Biochemist: Which surface does this 87-residue minibinder cover? The target is a polymerase nucleotidyl transferase domain-containing protein from Desulfoferula mesophilus.

Target: MLESHQVVRASVFGSLARGEESPESDVDLLVDFGPNRKSLFDLQDLQDDLERVLARKVDLVLFNSIKPRLKPKILAEQIPVL

Starting binder: MSLEELIELARALLSSPRPSRRAIALAILIALAVAYVLRARRRRRRRGRRGREEEERREERIARRLARTIERAQRRMERREEREESS

This is the structural model for those sequences.
């Protein structure tokens, strides 16, 4: 099993997952750090690194932060990564 | 592959007007792997000498696991493209 400070689950959602993406559109990404949750600074660092790698805006959302009413739609459209 | 080559691959996979779901997944997987390496390098710079040695061993284990995961995803994508082109 991977170390506790790693992403253990990740999925793409939003316009990219729905095929509505343009080359300049944001990447919406769901992440889960597992039982050893990281601070908000770790989340911001990951977002910054992903934006540098992909050269486009990345919006990170934690799986546990999804509003209950949106969860079925997001989970239905998601593209599992990890 | 070098880190720079992985970055360019991830960007290329997302550059088409309608990337496939598999291309999207691979691009993000690569980006996560690169981000992890960059983060691990920053943490190593902050640690003392003994901490750096332990972190290096940990990084090696994780890098090998991620490399295998990326390689499997890439092979799956290549096999799908070959079947679609030959049909």
């Amino acid at each position: 099993m991977l170390e506790s400070h790693q992403v253990v689950r990740a999925s793409v959602f939003g316009s990219l997952a729905r095929g509505e993406e343009s080359p300049e559109s944001d990447v919406d990404l769901l992440v889960d750090f597992g039982p050893n949750r990281k601070s908000l600074f770790d989340l911001q660092d990951l977002q910054d690194d992903l934006e540098r790698v992909l050269a486009r805006k990345v919006d990170l959302v934690l799986f546990n932060s999804i509003k209950p009413r949106l969860k079925p739609k997001i989970l239905a459209e998601q593209i599992p990564v990890l | 592959m070098s880190l720079e080559e992985l970055i360019e691959l991830a960007r290329a996979l997302l550059s088409s007007p309608r990337p496939s779901r598999r291309a999207i997944a691979l691009a993000i997987l690569i980006a996560l792997a690169v981000a992890y390496v960059l983060r691990a390098r920053r943490r190593r710079r902050r640690r003392g000498r003994r901490g750096r040695e332990e972190e290096e061993r940990r990084e090696e284990r994780i890098a090998r696991r991620l490399a295998r995961t990326i390689e499997r995803a890439q092979r799956r994508m290549e096999r799908r493209e070959e079947r679609e082109e030959s049909s």

Structural biologist: Mainly a hydrophobic patch, where the binder's second helix meets target V12, L16, L29, L50, V53, L54, I79 and V81, with acidic D42 and D49 alongside. All structures and outcomes here are computed, not measured.

Biochemist: Take I24→V. Binder I24, in that helix, rests against target V12, L16 and I79.

Structural biologist: The prediction is essentially unchanged, so the starting design remains the incumbent. Valine reaches the same residues, suggesting a smaller hydrophobe suffices.

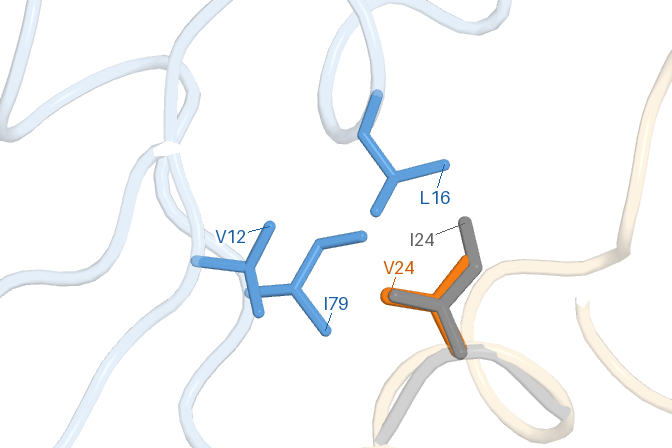
I24→V beside target V12, L16 and I79, with the old side chain gray, the new orange and target residues blue. The close-ups each come from a single predicted structure, whose polar contacts are dashed; the discussion ignores those that don't recur across predictions.

Biochemist: And L14→Y, in the first helix? The leucine grazes target L16, L54 and R56.

Structural biologist: A large predicted loss. Tyrosine lies against target L16, V27 and R56, but the binder shifts, and its I24 leaves target V12 and I79. The ring is probably too bulky.

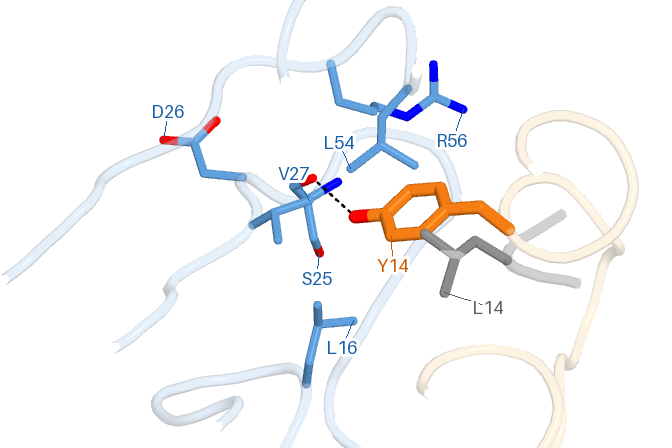
L14→Y with target L16, V27, L54 and R56.

Biochemist: What about A10→R/Y36→V/R39→E/R43→Y? Binder A10 brushes target L54. In the second helix, Y36 contacts target H5, R43 skims it, and R39 pairs with target D42.

Structural biologist: It falls far behind in the prediction, with no reliable placement. Glutamate facing an acidic surface might be repelled, but no swap is isolated.

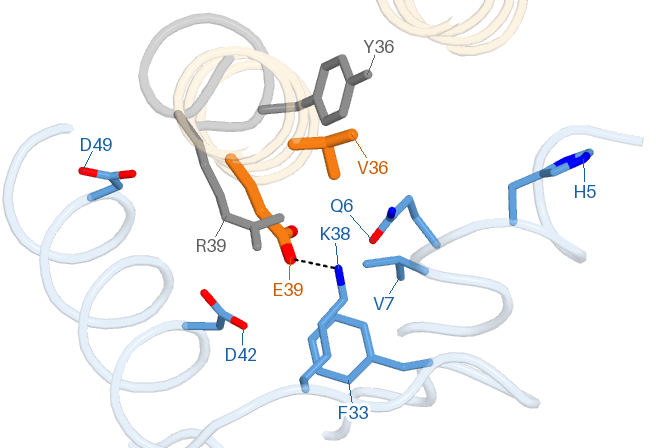
R39→E and Y36→V near target H5, D42 and D49.

Biochemist: Suppose that partner of target D42 changes alone, as R39→K?

Structural biologist: It ties with the incumbent in silico. Lysine contacts target H5 and pairs with D45 instead, so either positive side chain seems to serve.

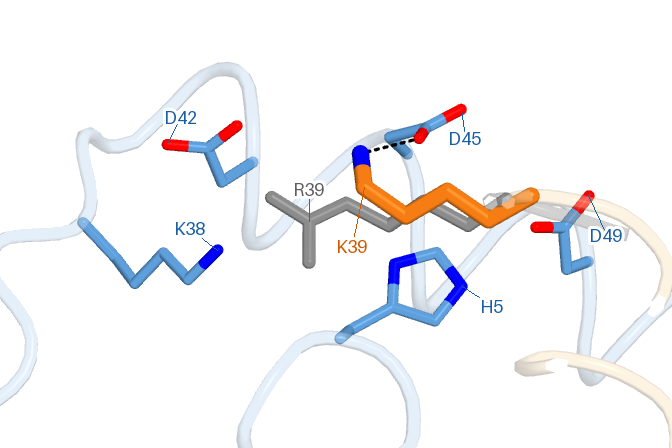
R39→K with target H5, D42 and D45.

Biochemist: How does L14→I fare, at the leucine grazing target L16, L54 and R56?

Structural biologist: The modelled interaction holds steady. Isoleucine sits against target L16, and its backbone hydrogen-bonds to target R56. Unlike tyrosine, it keeps leucine's size, which likely explains the tolerance.

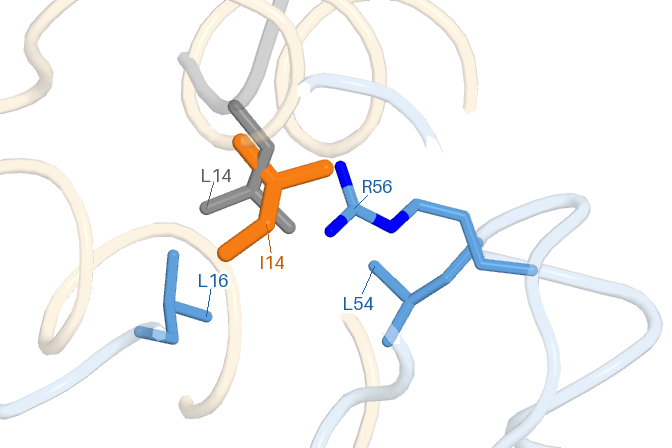
L14→I with target L16, L54 and R56.

Biochemist: Consider Y36→E/R39→K/L66→F/S87→Q. Y36 meets target H5 and R39 target D42, while third-helix L66 and terminal S87 have no lasting contact.

Structural biologist: The modelled interaction gets stronger, making this the incumbent. E36 lies against target L2, S4 and H5, hydrogen-bonding to the backbone of S4 and H5. K39 pairs with target D45, F66 reaches target L2, and Q87 stays free. Since R39→K alone is neutral, E36 and F66 are plausible contributors, though neither is isolated.

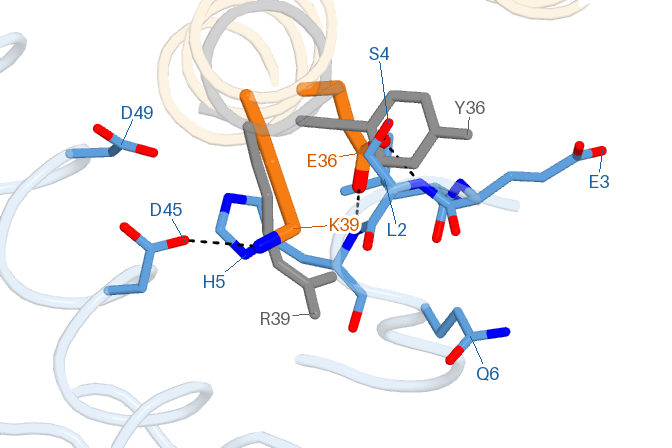
Y36→E and R39→K with target L2, S4, H5 and D45.

Biochemist: On that background, R21→N? This second-helix arginine hydrogen-bonds to the backbone of target A17 and Q78 and leans on I79.

Structural biologist: That is predicted to weaken binding sharply, and no dependable pose emerges. Asparagine is probably too short to span those backbone carbonyls.

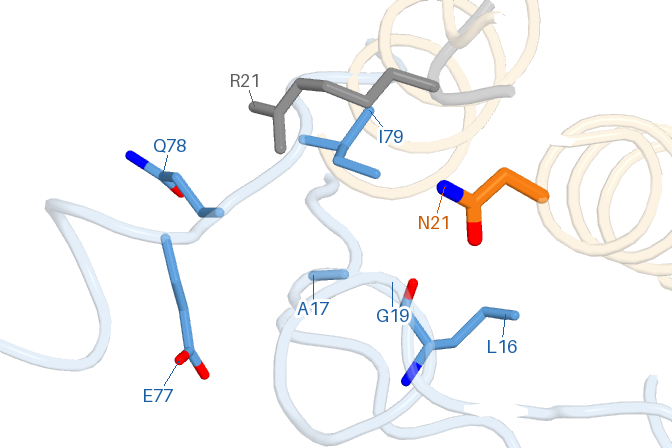
R21→N, overlaid on the incumbent's pose, near target A17, Q78 and I79.

Biochemist: Then P17→R/I24→T/E55→M/R61→F? Loop residue P17 skims target E21, S22 and P23, and I24 contacts target V12, L16 and I79. Third-helix E55 and R61 have no steady partner.

Structural biologist: It underperforms badly in silico, without a trustworthy pose. A hydroxyl in the hydrophobic patch could be costly, as could losing proline, but the effects are inseparable.

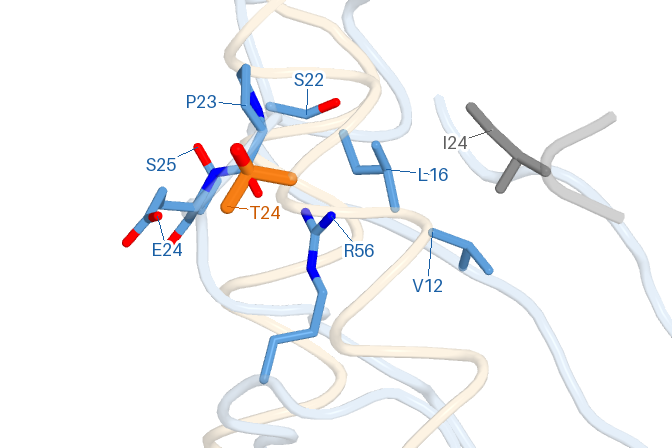
I24→T, overlaid on the incumbent's pose, near target V12 and L16.

Biochemist: What of P17→Q/R21→F/R42→Y/F66→V? P17 skims the target's E21 loop, and R21 bonds to its backbone. R42 pairs with target D45 and D49, near R52, and F66 touches target L2.

Structural biologist: The modelled interaction gets much weaker, and the pose moves. Q17 grazes target E21, F21 keeps target I79 without the hydrogen bonds, and Y42 and V66 lose contact. Binder I28 and L29 also leave target V12 and V81. The lost polar bonds may matter, but blame cannot be assigned.

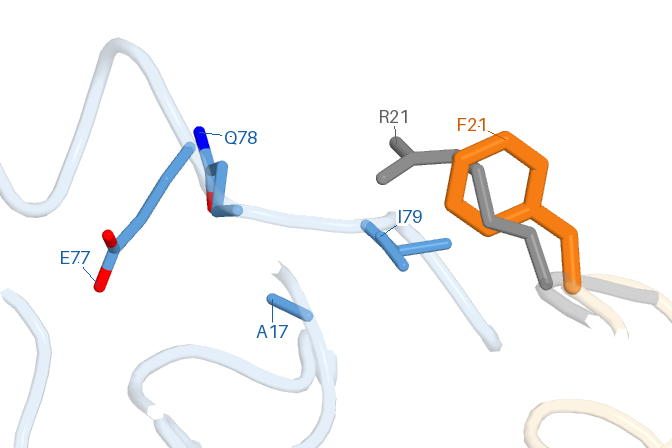
R21→F with target A17, Q78 and I79.

Biochemist: And A10→L/R11→E/R61→G/R65→W? A10 brushes target L54. First-helix R11 hydrogen-bonds to the backbone of target R52 and V53 and rests on L54 and A55. R61 is free, and R65 touches target M1.

Structural biologist: Here the predicted loss is large. The binder shifts, L10 grazes target V53 and L54, W65 meets target L2, and E11 and G61 lack partners. Glutamate cannot donate arginine's hydrogen bonds, which is one possible cause among several.

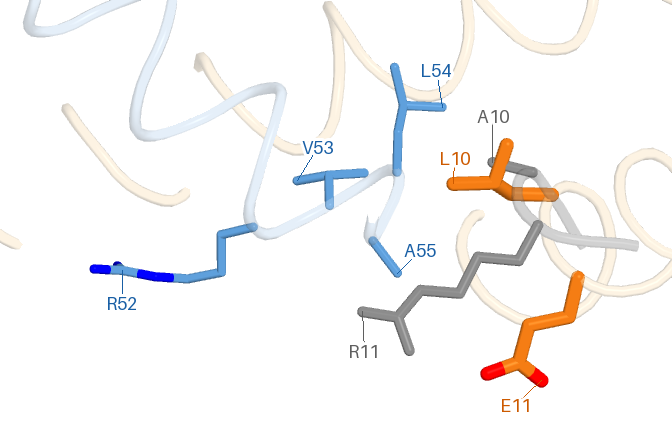
R11→E and A10→L with target R52, V53, L54 and A55.

Biochemist: E84→D changes a third-helix residue with no stable target contact. What happens?

Structural biologist: The prediction barely moves. Aspartate keeps the charge and likewise finds no partner.

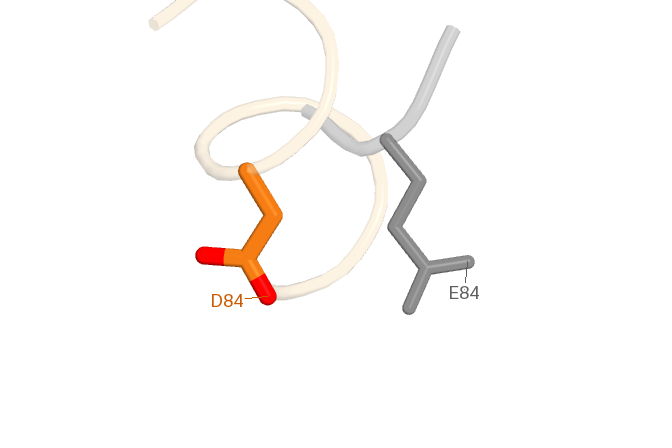
E84→D, with the old binder overlaid on the new pose and no target residue close enough to draw.

Biochemist: What about P17→N by itself, where proline skims target E21, S22 and P23?

Structural biologist: It comes out far behind in the prediction. Asparagine has no steady contact, the pose shifts, and binder L38 leaves target D49. Such light contacts hardly explain that; proline's rigidity may hold the loop in shape.

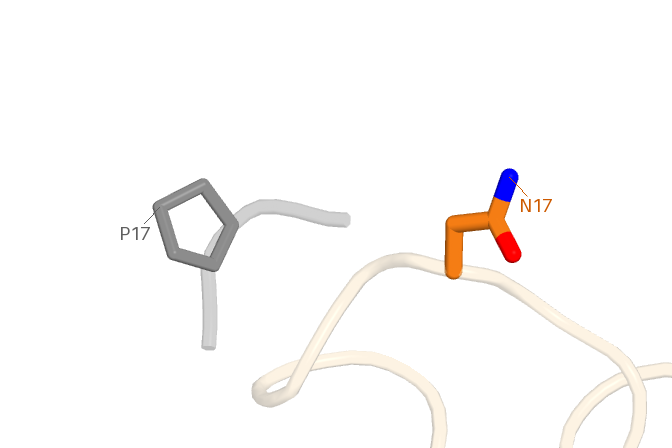
P17→N, with the old binder overlaid on the new pose and no target residue close enough to draw.

Biochemist: And R47→W, at a loop position clear of the target?

Structural biologist: Neither a predicted gain nor a loss. Tryptophan stays clear too. Binder K39 loses its salt bridge with target D45, so that pairing seems dispensable.

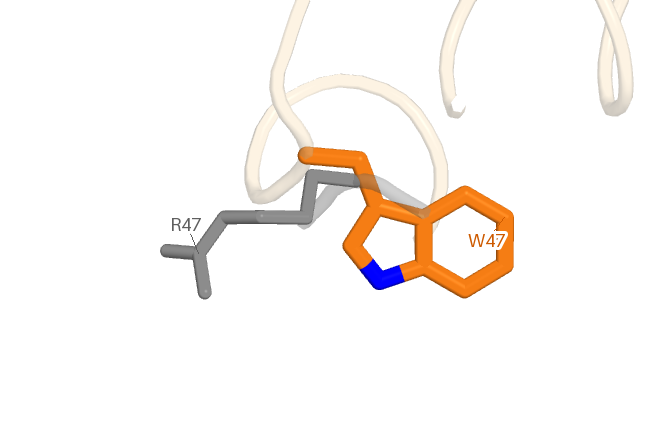
R47→W, with no target residue close enough to draw.

Biochemist: R83→E reverses a third-helix charge that has no steady target partner. Does it matter?

Structural biologist: It performs about equally in silico. Glutamate is also unengaged, which likely explains it, although binder E36 stops packing against target H5.

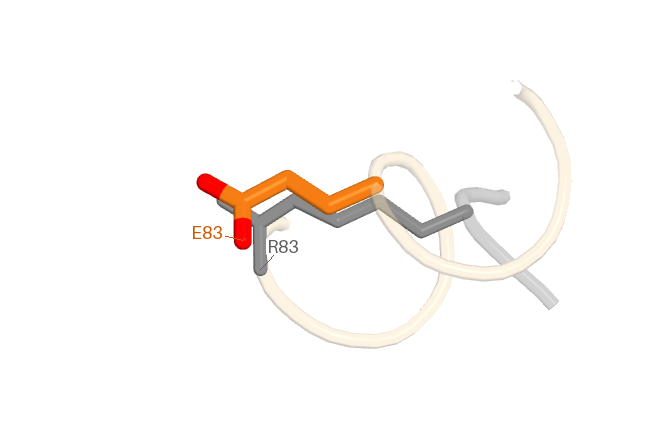
R83→E, with the old binder overlaid on the new pose and no target residue close enough to draw.

Biochemist: How about E36→D? The glutamate lies against target L2, S4 and H5, bonding to the backbone of S4 and H5.

Structural biologist: A predicted gain, and it becomes the incumbent. Aspartate keeps target S4 and the H5 backbone bond. The pose shifts, bringing third-helix E59 onto target F41, and I62 onto target F41 and Q44. The shorter side chain may permit this broader fit.

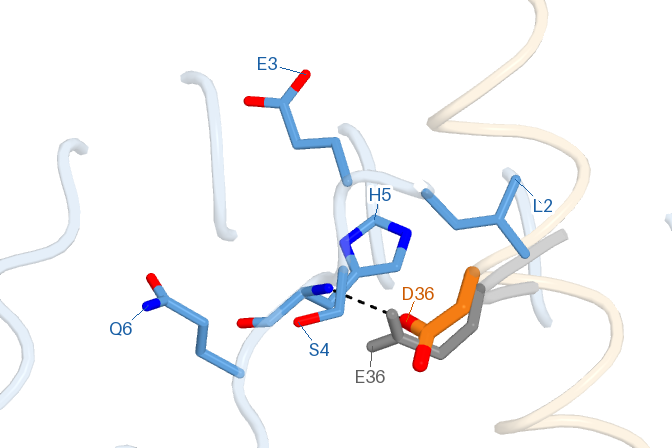
E36→D with target L2, S4 and H5.

Biochemist: And M77→I, where that third-helix methionine touches target I74?

Structural biologist: The modelled interaction stays level, so the incumbent stands. Isoleucine loses the contact, which apparently contributes little.

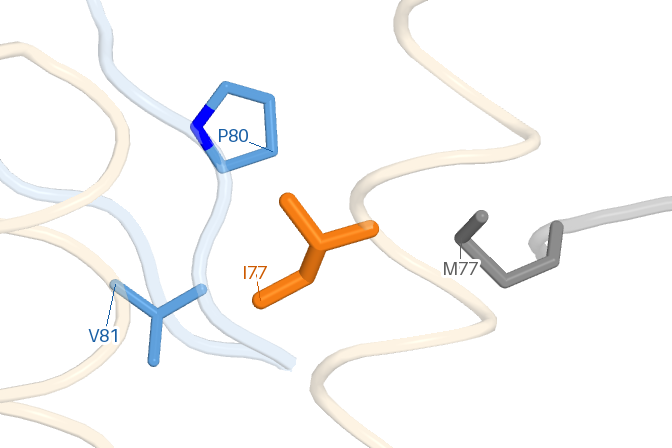
M77→I, with the old binder overlaid on the new pose, near target P80 and V81.

Biochemist: Which design is best overall?

Structural biologist: The one carrying Y36→D/R39→K/L66→F/S87→Q. It comes out far ahead of the start in the prediction, with a confidently modelled interface.

Final binder: MSLEELIELARALLSSPRPSRRAIALAILIALAVADVLKARRRRRRRGRRGREEEERREERIARRFARTIERAQRRMERREEREESQ

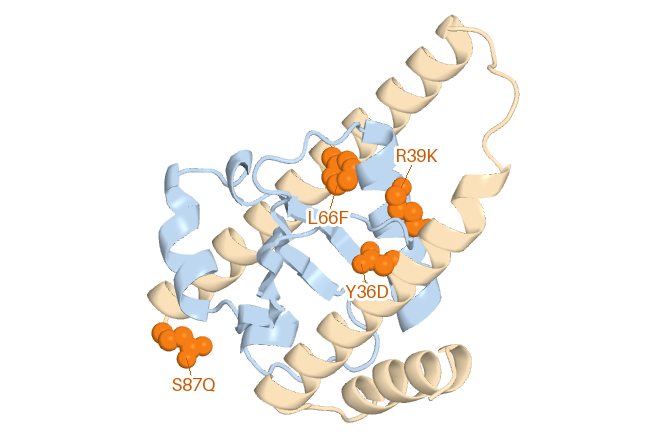
The final complex, target pale blue and binder pale orange, with side chains differing from the start as orange spheres.

Biochemist: So what does this target want?

Structural biologist: The predictions favor aliphatic side chains at binder 24, 28, 29, 31, 32 and 34 over the hydrophobic patch, though only 24 is varied. They favor arginine at 21, and perhaps 11, for bonding to target backbone, proline at 17, and leucine or isoleucine at 14.

At 36, aspartate is preferred to glutamate. Positive residues at 39 and 42 plausibly suit the target's acidic helix. In the final model, the third helix adds I62 on target F41, F66 on target L43, and salt bridges from R58, R65, R72 and R76. Positions 47, 77, 83 and 84 tolerate the swaps tried.

The predictions argue against tyrosine at 14 and asparagine at 17 or 21. Acids at 11 or 39 and threonine at 24 are suspect, but only from combined swaps.